# Design review: a helical minibinder for a DUF7768 domain

The target is a DUF7768 domain-containing protein, and the sequence used here may be just one domain of it.

Target sequence: MGINKYNSEGYYDPTTYEALSNIEKEEKAARRVYRPLVYICSPYAGDVERNVNMARLYSRFAVRNTCIPLAPHLLFPQFMDDGIPAERELVLFMGMVLLTKCEQVWVFGSVISSGMRAEIEKAEKKNIPVRYFTEELEETPCVN

The site is formed mainly by helices, with contributions from strands and loops. It mixes aliphatic and aromatic side chains with charged ones, many of them arginines. The binder is a 68-residue minibinder with two helices joined by a loop.

Starting binder sequence: QAALEDDAEFYAQLAQAMEEILEILLESLPGVDEKMARGAKKFLKEYMKFLAEIVAEDAEEKKKKKKK

Structure prediction before any mutation:
Amino acid sequence: MGINKYNSEGYYDPTTYEALSNIEKEEKAARRVYRPLVYICSPYAGDVERNVNMARLYSRFAVRNTCIPLAPHLLFPQFMDDGIPAERELVLFMGMVLLTKCEQVWVFGSVISSGMRAEIEKAEKKNIPVRYFTEELEETPCVN
Amino acid sequence: QAALEDDAEFYAQLAQAMEEILEILLESLPGVDEKMARGAKKFLKEYMKFLAEIVAEDAEEKKKKKKK
């Protein structure tokens, strides 16, 4: 589909000088700040404006820690209305699909909503590492 | 110059990740119509701008800290 796939040698099946030079250039360009996808698990309901602003802050934190954040609260409200029940169900389903494609789930805050708990449980079932942070962006070793 | 190249690599990785995410969403949701697909594409473009601005702000903060 649109996912890049390497052959058995990584890029090309080369034996020529030009092919070797191209491989070296690609490795240098691909060096390699690898940035894993991380799912931002944070509150939404209640003070929505504040919670969206906090999701922006959590996303900034992830970028500064060399990750690519997926924050559903910044993504879905642009083209789906969470207040319409059918669209809310679709948003929740799409969020779970995206979560399973992330390498980690980052949970923020001390209050874990039922929606957040469902996301954490999904990550655990899929063996996706879950990391916890306070609203002050300090990683904590424990939940509950 | 090296910092500019690092930013360009970040933007390329971000763009590729967002395109892959969009493809996954469109493939996973048989109920997604053209209107929803266009909205998702537009939003991913805006989301990439948001992340790029954060990277640019971080680079400016690092320059200011060096100056201190």

All structures here are computed, and each verdict on whether binding rises, falls or holds comes from calculation, not experiment. Every swap is in the binder, and each mutant is compared with the parent sequence, meaning the best design up to that point. The starting binder cannot be placed reliably on the target, so it has no contacts to describe.

## Hydrophobic positions on the two helices

L14→I + I21→L is predicted to be tolerated, scoring about level with the parent sequence. Both swaps are in helix 1 and move a branch point without changing size or hydrophobicity. The binder's placement remains uncertain, and neither swap is kept.

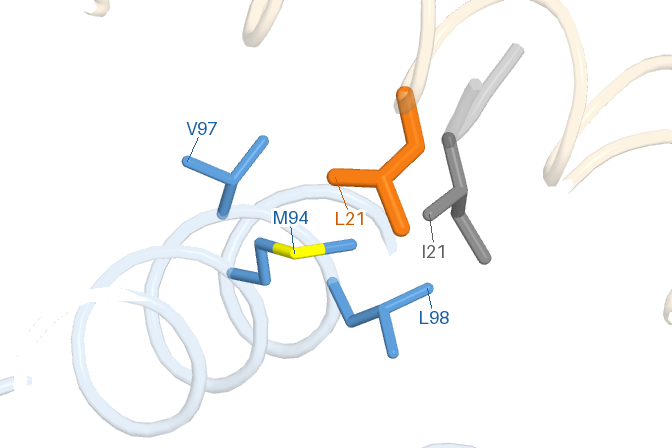
I21→L near the target's M94, V97 and L98, with the old binder laid onto the new pose; in close-ups the old side chain is gray, the new one orange and target residues blue. Throughout, dashed lines are the polar contacts of just the one model drawn; the text goes by what most predictions agree on, which may be fewer bonds.

With F10→I + L25→Q + Y47→R, predicted binding is reduced. Helix 1 loses an aromatic ring and trades a leucine for a polar amide, while helix 2 exchanges a tyrosine for a positive charge. The loss of hydrophobic surface may matter, but there is no dependable model of the complex to check this against.

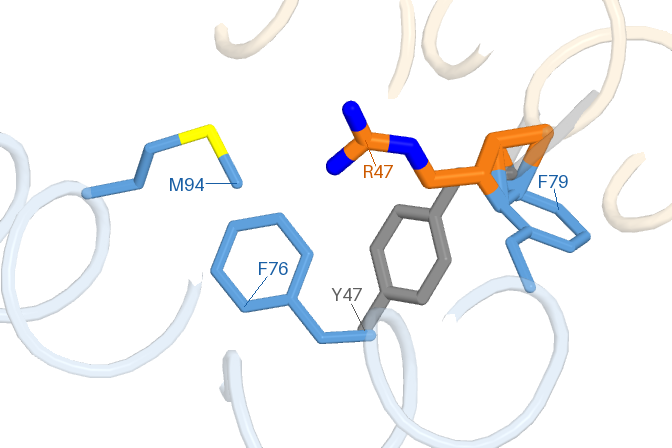
Y47→R with the target's F76, F79 and M94, the old binder overlaid on the new pose.

E23→D + A40→L + L51→V leaves predicted binding essentially unchanged. An acid in helix 1 shortens, and in helix 2 one hydrophobic side chain grows as another shrinks. The binder still finds no settled position, and the parent sequence stays.

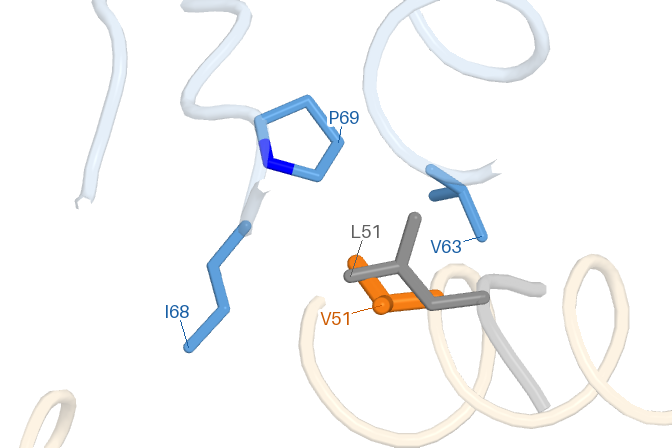
L51→V beside the target's V63, I68 and P69.

F43→W + Y47→K + I54→S is predicted to be damaging. These swaps run along one side of helix 2, enlarging one ring and replacing two largely hydrophobic residues with polar ones. That could weaken a face suited to burial, though no reliable contacts support the idea.

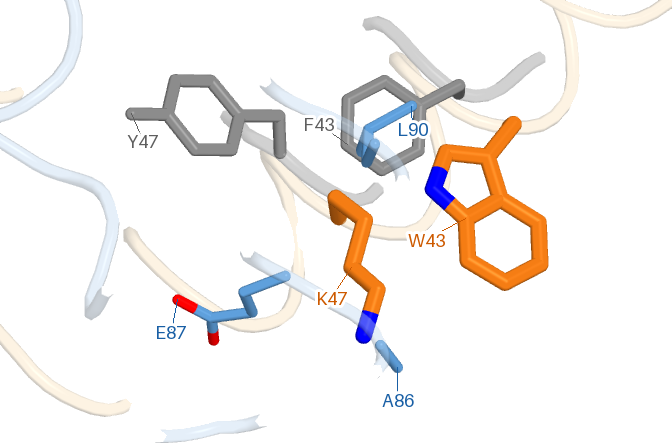
Y47→K and F43→W with the target's A86, E87 and L90, the old binder laid onto the new pose.

The mutant E20→R + Y47→I + L51→F scores below the parent sequence. It reverses a charge on helix 1 and moves aromatic bulk one turn along helix 2. Its placement is too uncertain to explain the decline.

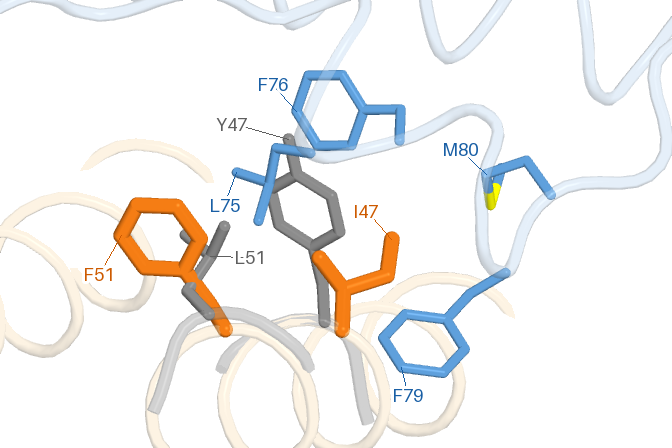
Y47→I and L51→F near the target's L75, F76, F79 and M80, with the old binder superimposed on the new pose.

For L14→Y + I54→F, predicted binding is reduced. Each helix receives an aromatic ring in place of an aliphatic side chain. The added bulk yields no trustworthy arrangement on the target, and the cost cannot be assigned to either swap.

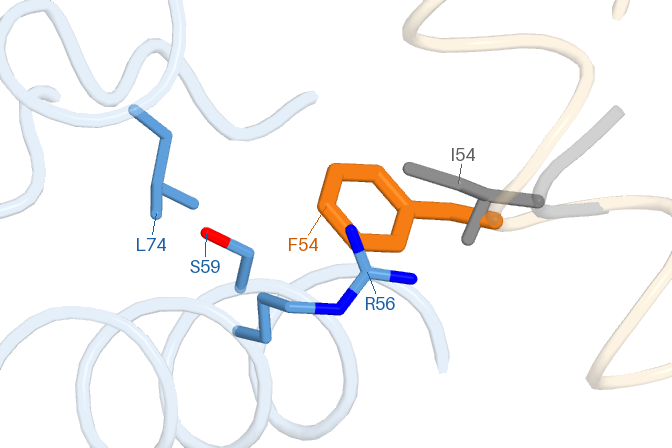
I54→F with the target's R56, S59 and L74, the old binder overlaid on the new pose.

L25→F + E27→R + Y47→L scores below the parent sequence. Helix 1 gains a ring and a positive charge, and position 47 stays hydrophobic but loses its ring and hydroxyl. Again there are no reliable contacts. Every mutant so far that removes binder Y47 has fared worse, although each carries other swaps too.

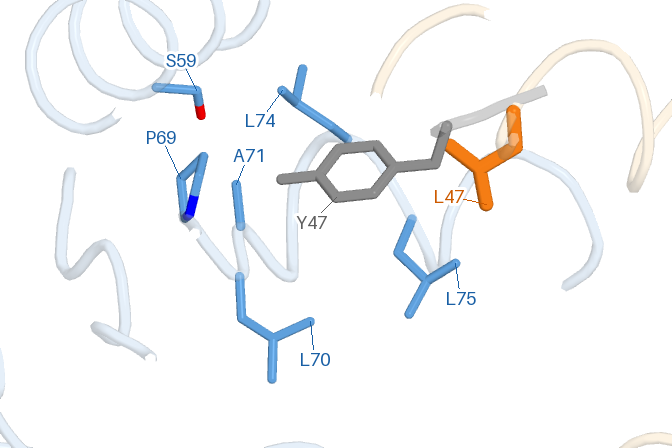
Y47→L among the target's S59, P69, L70, A71, L74 and L75.

## Helix 2 around positions 39 and 43

F43→L + I54→R is predicted to be damaging. It reduces the side chain at 43 and puts a charge at the hydrophobic position 54. The complex stays ill-defined, so the cause is unclear, and the starting binder remains the parent sequence.

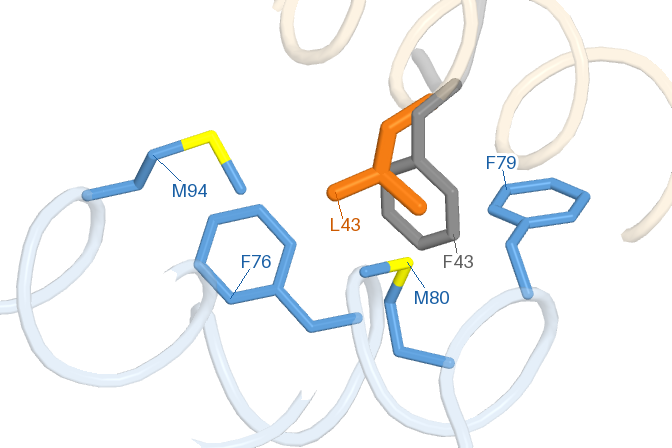
F43→L near the target's F76, F79, M80 and M94, with the old binder laid onto the new pose.

With G39→R + F43→M, predicted binding is greatly improved, and both swaps are carried forward. The binder now takes a well-defined position. Its R39 lies against the target's F79, hydrogen bonds to that residue's backbone and forms a salt bridge with the target's E87. One turn along, binder M43 nestles against the target's L75, F76 and F79.

Arginine offers a long stem to cover a ring and a charged tip to reach polar partners, neither of which glycine has. Methionine may adapt to the hydrophobic cluster more easily than a rigid phenylalanine. The two swaps arrive together, so their shares of the gain are unknown.

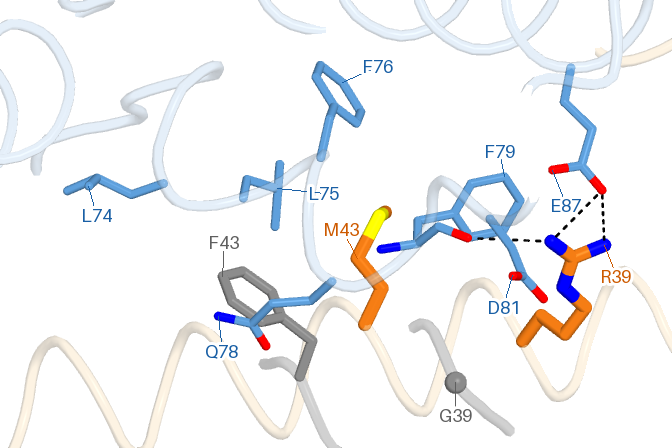
F43→M and G39→R with the target's L74, L75, F76, Q78, F79, D81 and E87.

R39→I + L51→Y scores far below the new parent sequence, and the binder's placement becomes unreliable again. Isoleucine cannot supply the side-chain hydrogen bond to the target's F79 or the salt bridge to its E87. Binder L51 had rested on the target's P69, where a tyrosine may be too large. Either change could account for the fall.

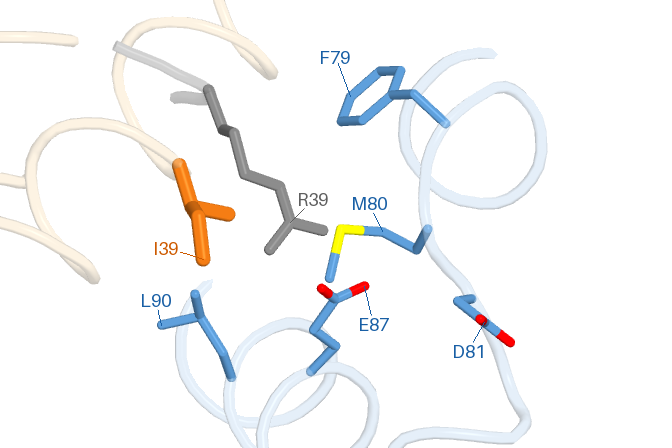
R39→I beside the target's F79, M80, D81, E87 and L90.

## The target's R32–R35 loop and central leucines

E9→D + Q13→S + Y47→W is predicted to be severely damaging, and it leaves no dependable pose. In the parent sequence, binder E9 lies along the target's R32, and both E9 and Q13 hydrogen bond to the backbone of the target's V33. Binder Y47 sits among the target's L70, L74 and L75 and hydrogen bonds to the backbone of its P69 and A71. Shortening both helix 1 side chains while replacing the tyrosine may disturb two separate anchors at once.

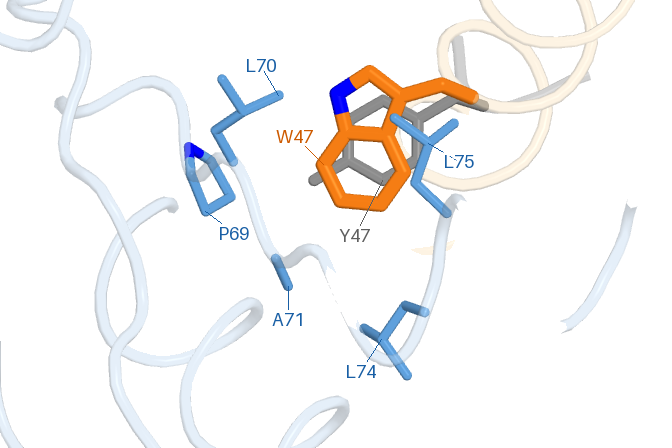
Y47→W with the target's P69, L70, A71, L74 and L75.

A12→E + I21→L + I24→T is predicted to be advantageous and becomes the parent sequence. Binder I21 touched the target's L70 and L98; leucine keeps these and also reaches its L37 and K101. Binder T24 stays against the target's K101, as isoleucine did, while position 12 has no lasting contact before or after. Elsewhere, binder M43 picks up the target's M94, and binder Y47 adds side-chain contact with its P69.

Leucine branches farther from the backbone, which may suit this recess, though the swap is not isolated. I21→L made no apparent difference alongside L14→I, when the binder had no settled pose, so its value may depend on context.

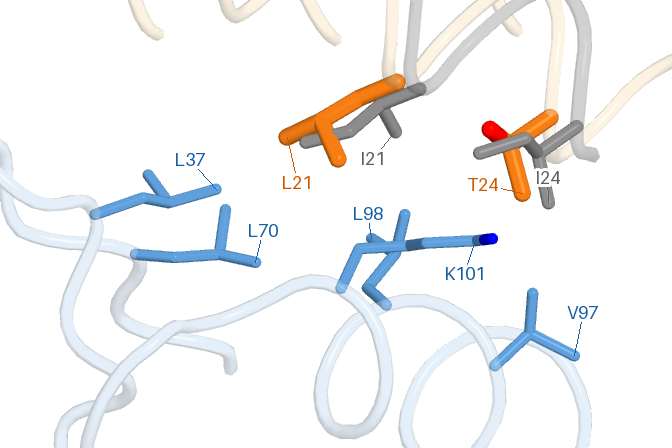
I21→L and I24→T against the target's L37, L70, V97, L98 and K101.

Predicted binding is reduced for S28→A + Y47→W. Alanine retains serine's contacts with the target's F93 and V97. Tryptophan occupies the tyrosine's site and still hydrogen bonds to the backbone of the target's P69, but it only rests against A71, without the bond. Binder L25 gains the target's V97, while binder F10 and M43 lose the target's V63 and M94, respectively. The missing hydrogen bond and altered fit are plausible causes, since the contacts at 28 are unchanged.

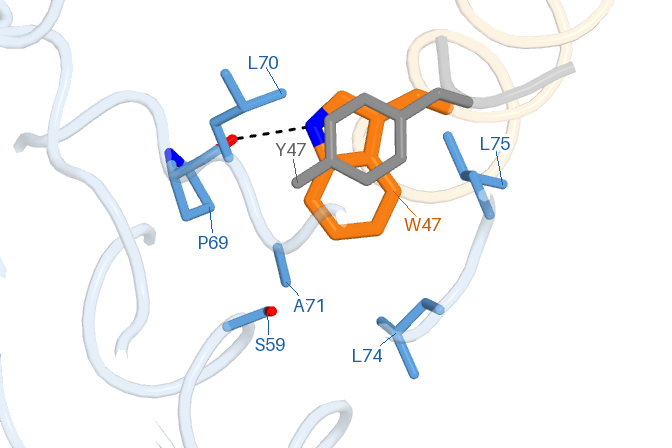
Y47→W amid the target's S59, P69, L70, A71, L74 and L75.

E9→D + A40→L scores above the parent sequence, and both swaps are kept. Where glutamate simply lay against the target's R32, aspartate forms salt bridges with its R32 and R35, perhaps because the shorter side chain positions the charge better. Binder A40 only grazed the target's F79, whereas leucine meets both F79 and M94. Binder M43 gives up that M94 contact, and binder F10 gains the target's I68.

Both swaps appeared earlier in mutants that were not kept. A swap's showing in a group is therefore a weak guide to its worth in another background.

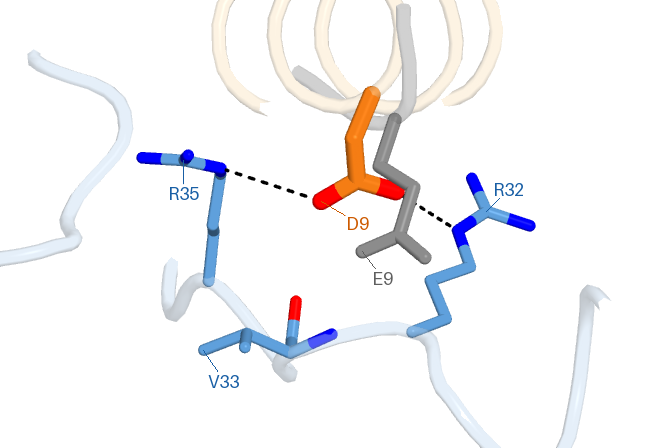
E9→D next to the target's R32, V33 and R35.

## The target's R56–R64 helix and neighbouring edges

Y47→H + I54→L + K68→Q is predicted to be damaging. Histidine keeps the hydrogen bond to the backbone of the target's P69, but loses both the bond to A71 and the contact with L74. Binder L54 touches the target's S59 as well as R60, and position 68 stays free of the target. Binder F10 loses the target's V63 and I68, and new contacts from binder L25, F50 and D58 do not make up the difference. Histidine may be too short and polar to do all that tyrosine does.

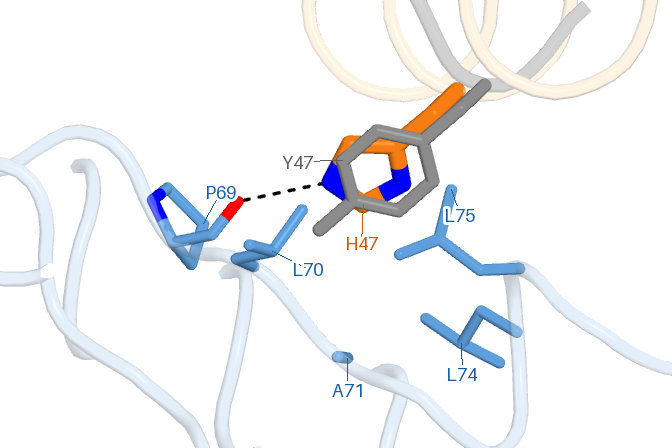
Y47→H with the target's P69, L70, A71, L74 and L75.

With S28→L + E61→R, predicted binding is sharply reduced. Binder E61 formed a salt bridge with the target's R60; arginine instead brings a positive charge close to its R60 and R64. At 28, leucine meets the target's F93 in place of V97. Binder T24 gains a hydrogen bond to the target's K101, but binder L21 loses the target's L37 and L70, and binder D9 loses its bridge to R35. Charge repulsion and a helix 1 displaced by the larger side chain are both reasonable explanations.

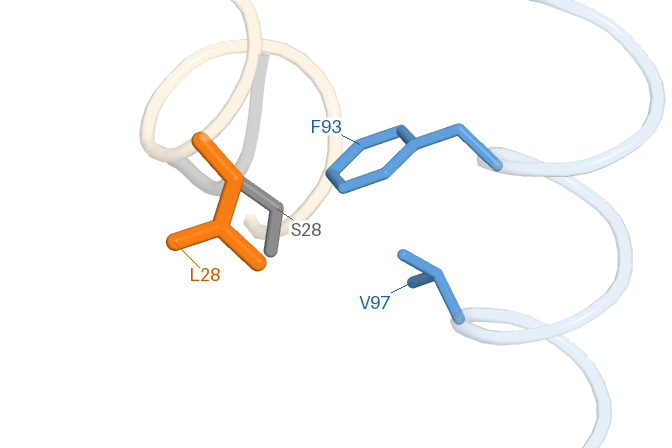
S28→L beside the target's F93 and V97.

F10→T + E57→Q + E61→D improves predicted binding and becomes the parent sequence. Phenylalanine lay against the target's R35, V63 and I68. Threonine keeps only R35 but adds a hydrogen bond to it, and binder L14 takes over I68. Binder D9 settles against the target's R32 while losing its bridge to R35. Binder F50 gains the target's S59, and binder L21 loses its K101.

On helix 2, binder E57 had salt bridges to the target's R56 and R60, binder E61 to R60, and binder D58 to R64. All are lost, and neither Q57 nor D61 holds a lasting contact. The contacts do not fully explain the gain, but these bridges appear dispensable. This suggests that losing the E61 bridge was not in itself the main problem in the preceding mutant.

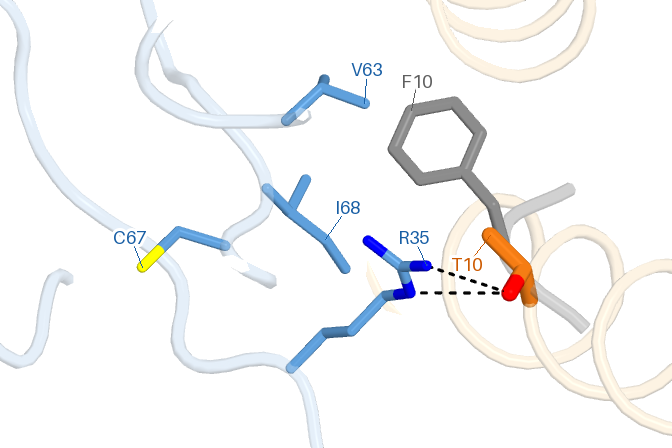
F10→T with the target's R35, V63, C67 and I68.

E53→Q + I54→L is predicted to be tolerated, with no clear gain, so the parent sequence stays. Position 53 does not engage the target in either form. Leucine at 54 covers the target's S59, R60 and V63 just as isoleucine does, although binder V55 loses V63. This tolerance points to Y47→H as the likelier cause of the earlier decline with I54→L.

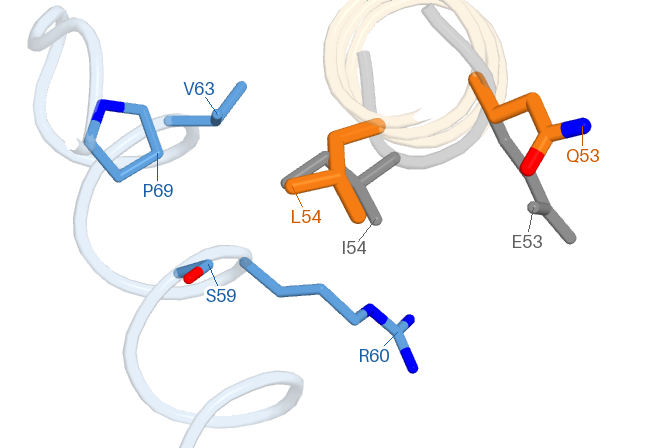
I54→L and E53→Q near the target's S59, R60, V63 and P69.

## The complex as a whole

The best design carries E9→D + F10→T + A12→E + I21→L + I24→T + G39→R + A40→L + F43→M + E57→Q + E61→D. It scores far above the starting binder, and its interface is predicted with confidence.

Final binder sequence: QAALEDDADTYEQLAQAMEELLETLLESLPGVDEKMARRLKKMLKEYMKFLAEIVAQDAEDKKKKKKK

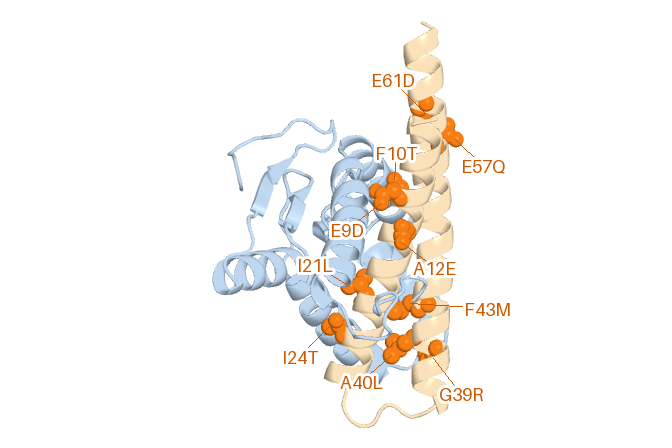
The whole final complex, with the target pale blue, the binder pale orange and side chains that differ from the start shown as orange spheres.

## What this target wants from a binder

The predictions favor a hydrophobic interface with well-placed polar anchors. On binder helix 2, they favor arginine at 39 to reach the target's F79 and E87, with leucine at 40 and methionine at 43 around the same ring. Tyrosine is preferred at 47, where it combines contact with the target's L70, L74 and L75 with hydrogen bonds to the backbone of P69 and A71. Binder F50, L51 and either isoleucine or leucine at 54 extend this face toward the target's S59 and V63.

On binder helix 1, the favored pattern is aspartate at 9, threonine at 10 and glutamine at 13 against the target's R32–R35 loop. Leucines at 21 and 25, and at 29 in the binder's loop, cover the target's patch from L37 and L70 to F93, M94 and L98. A small residue appears to suit 28.

The predictions argue against replacing binder R39 or Y47, adding bulk at 28 or 51, and placing a positive charge near the target's R60 and R64. Salt bridges to those arginines seem optional. All these preferences are inferred from grouped swaps, so the contribution of any single position remains uncertain.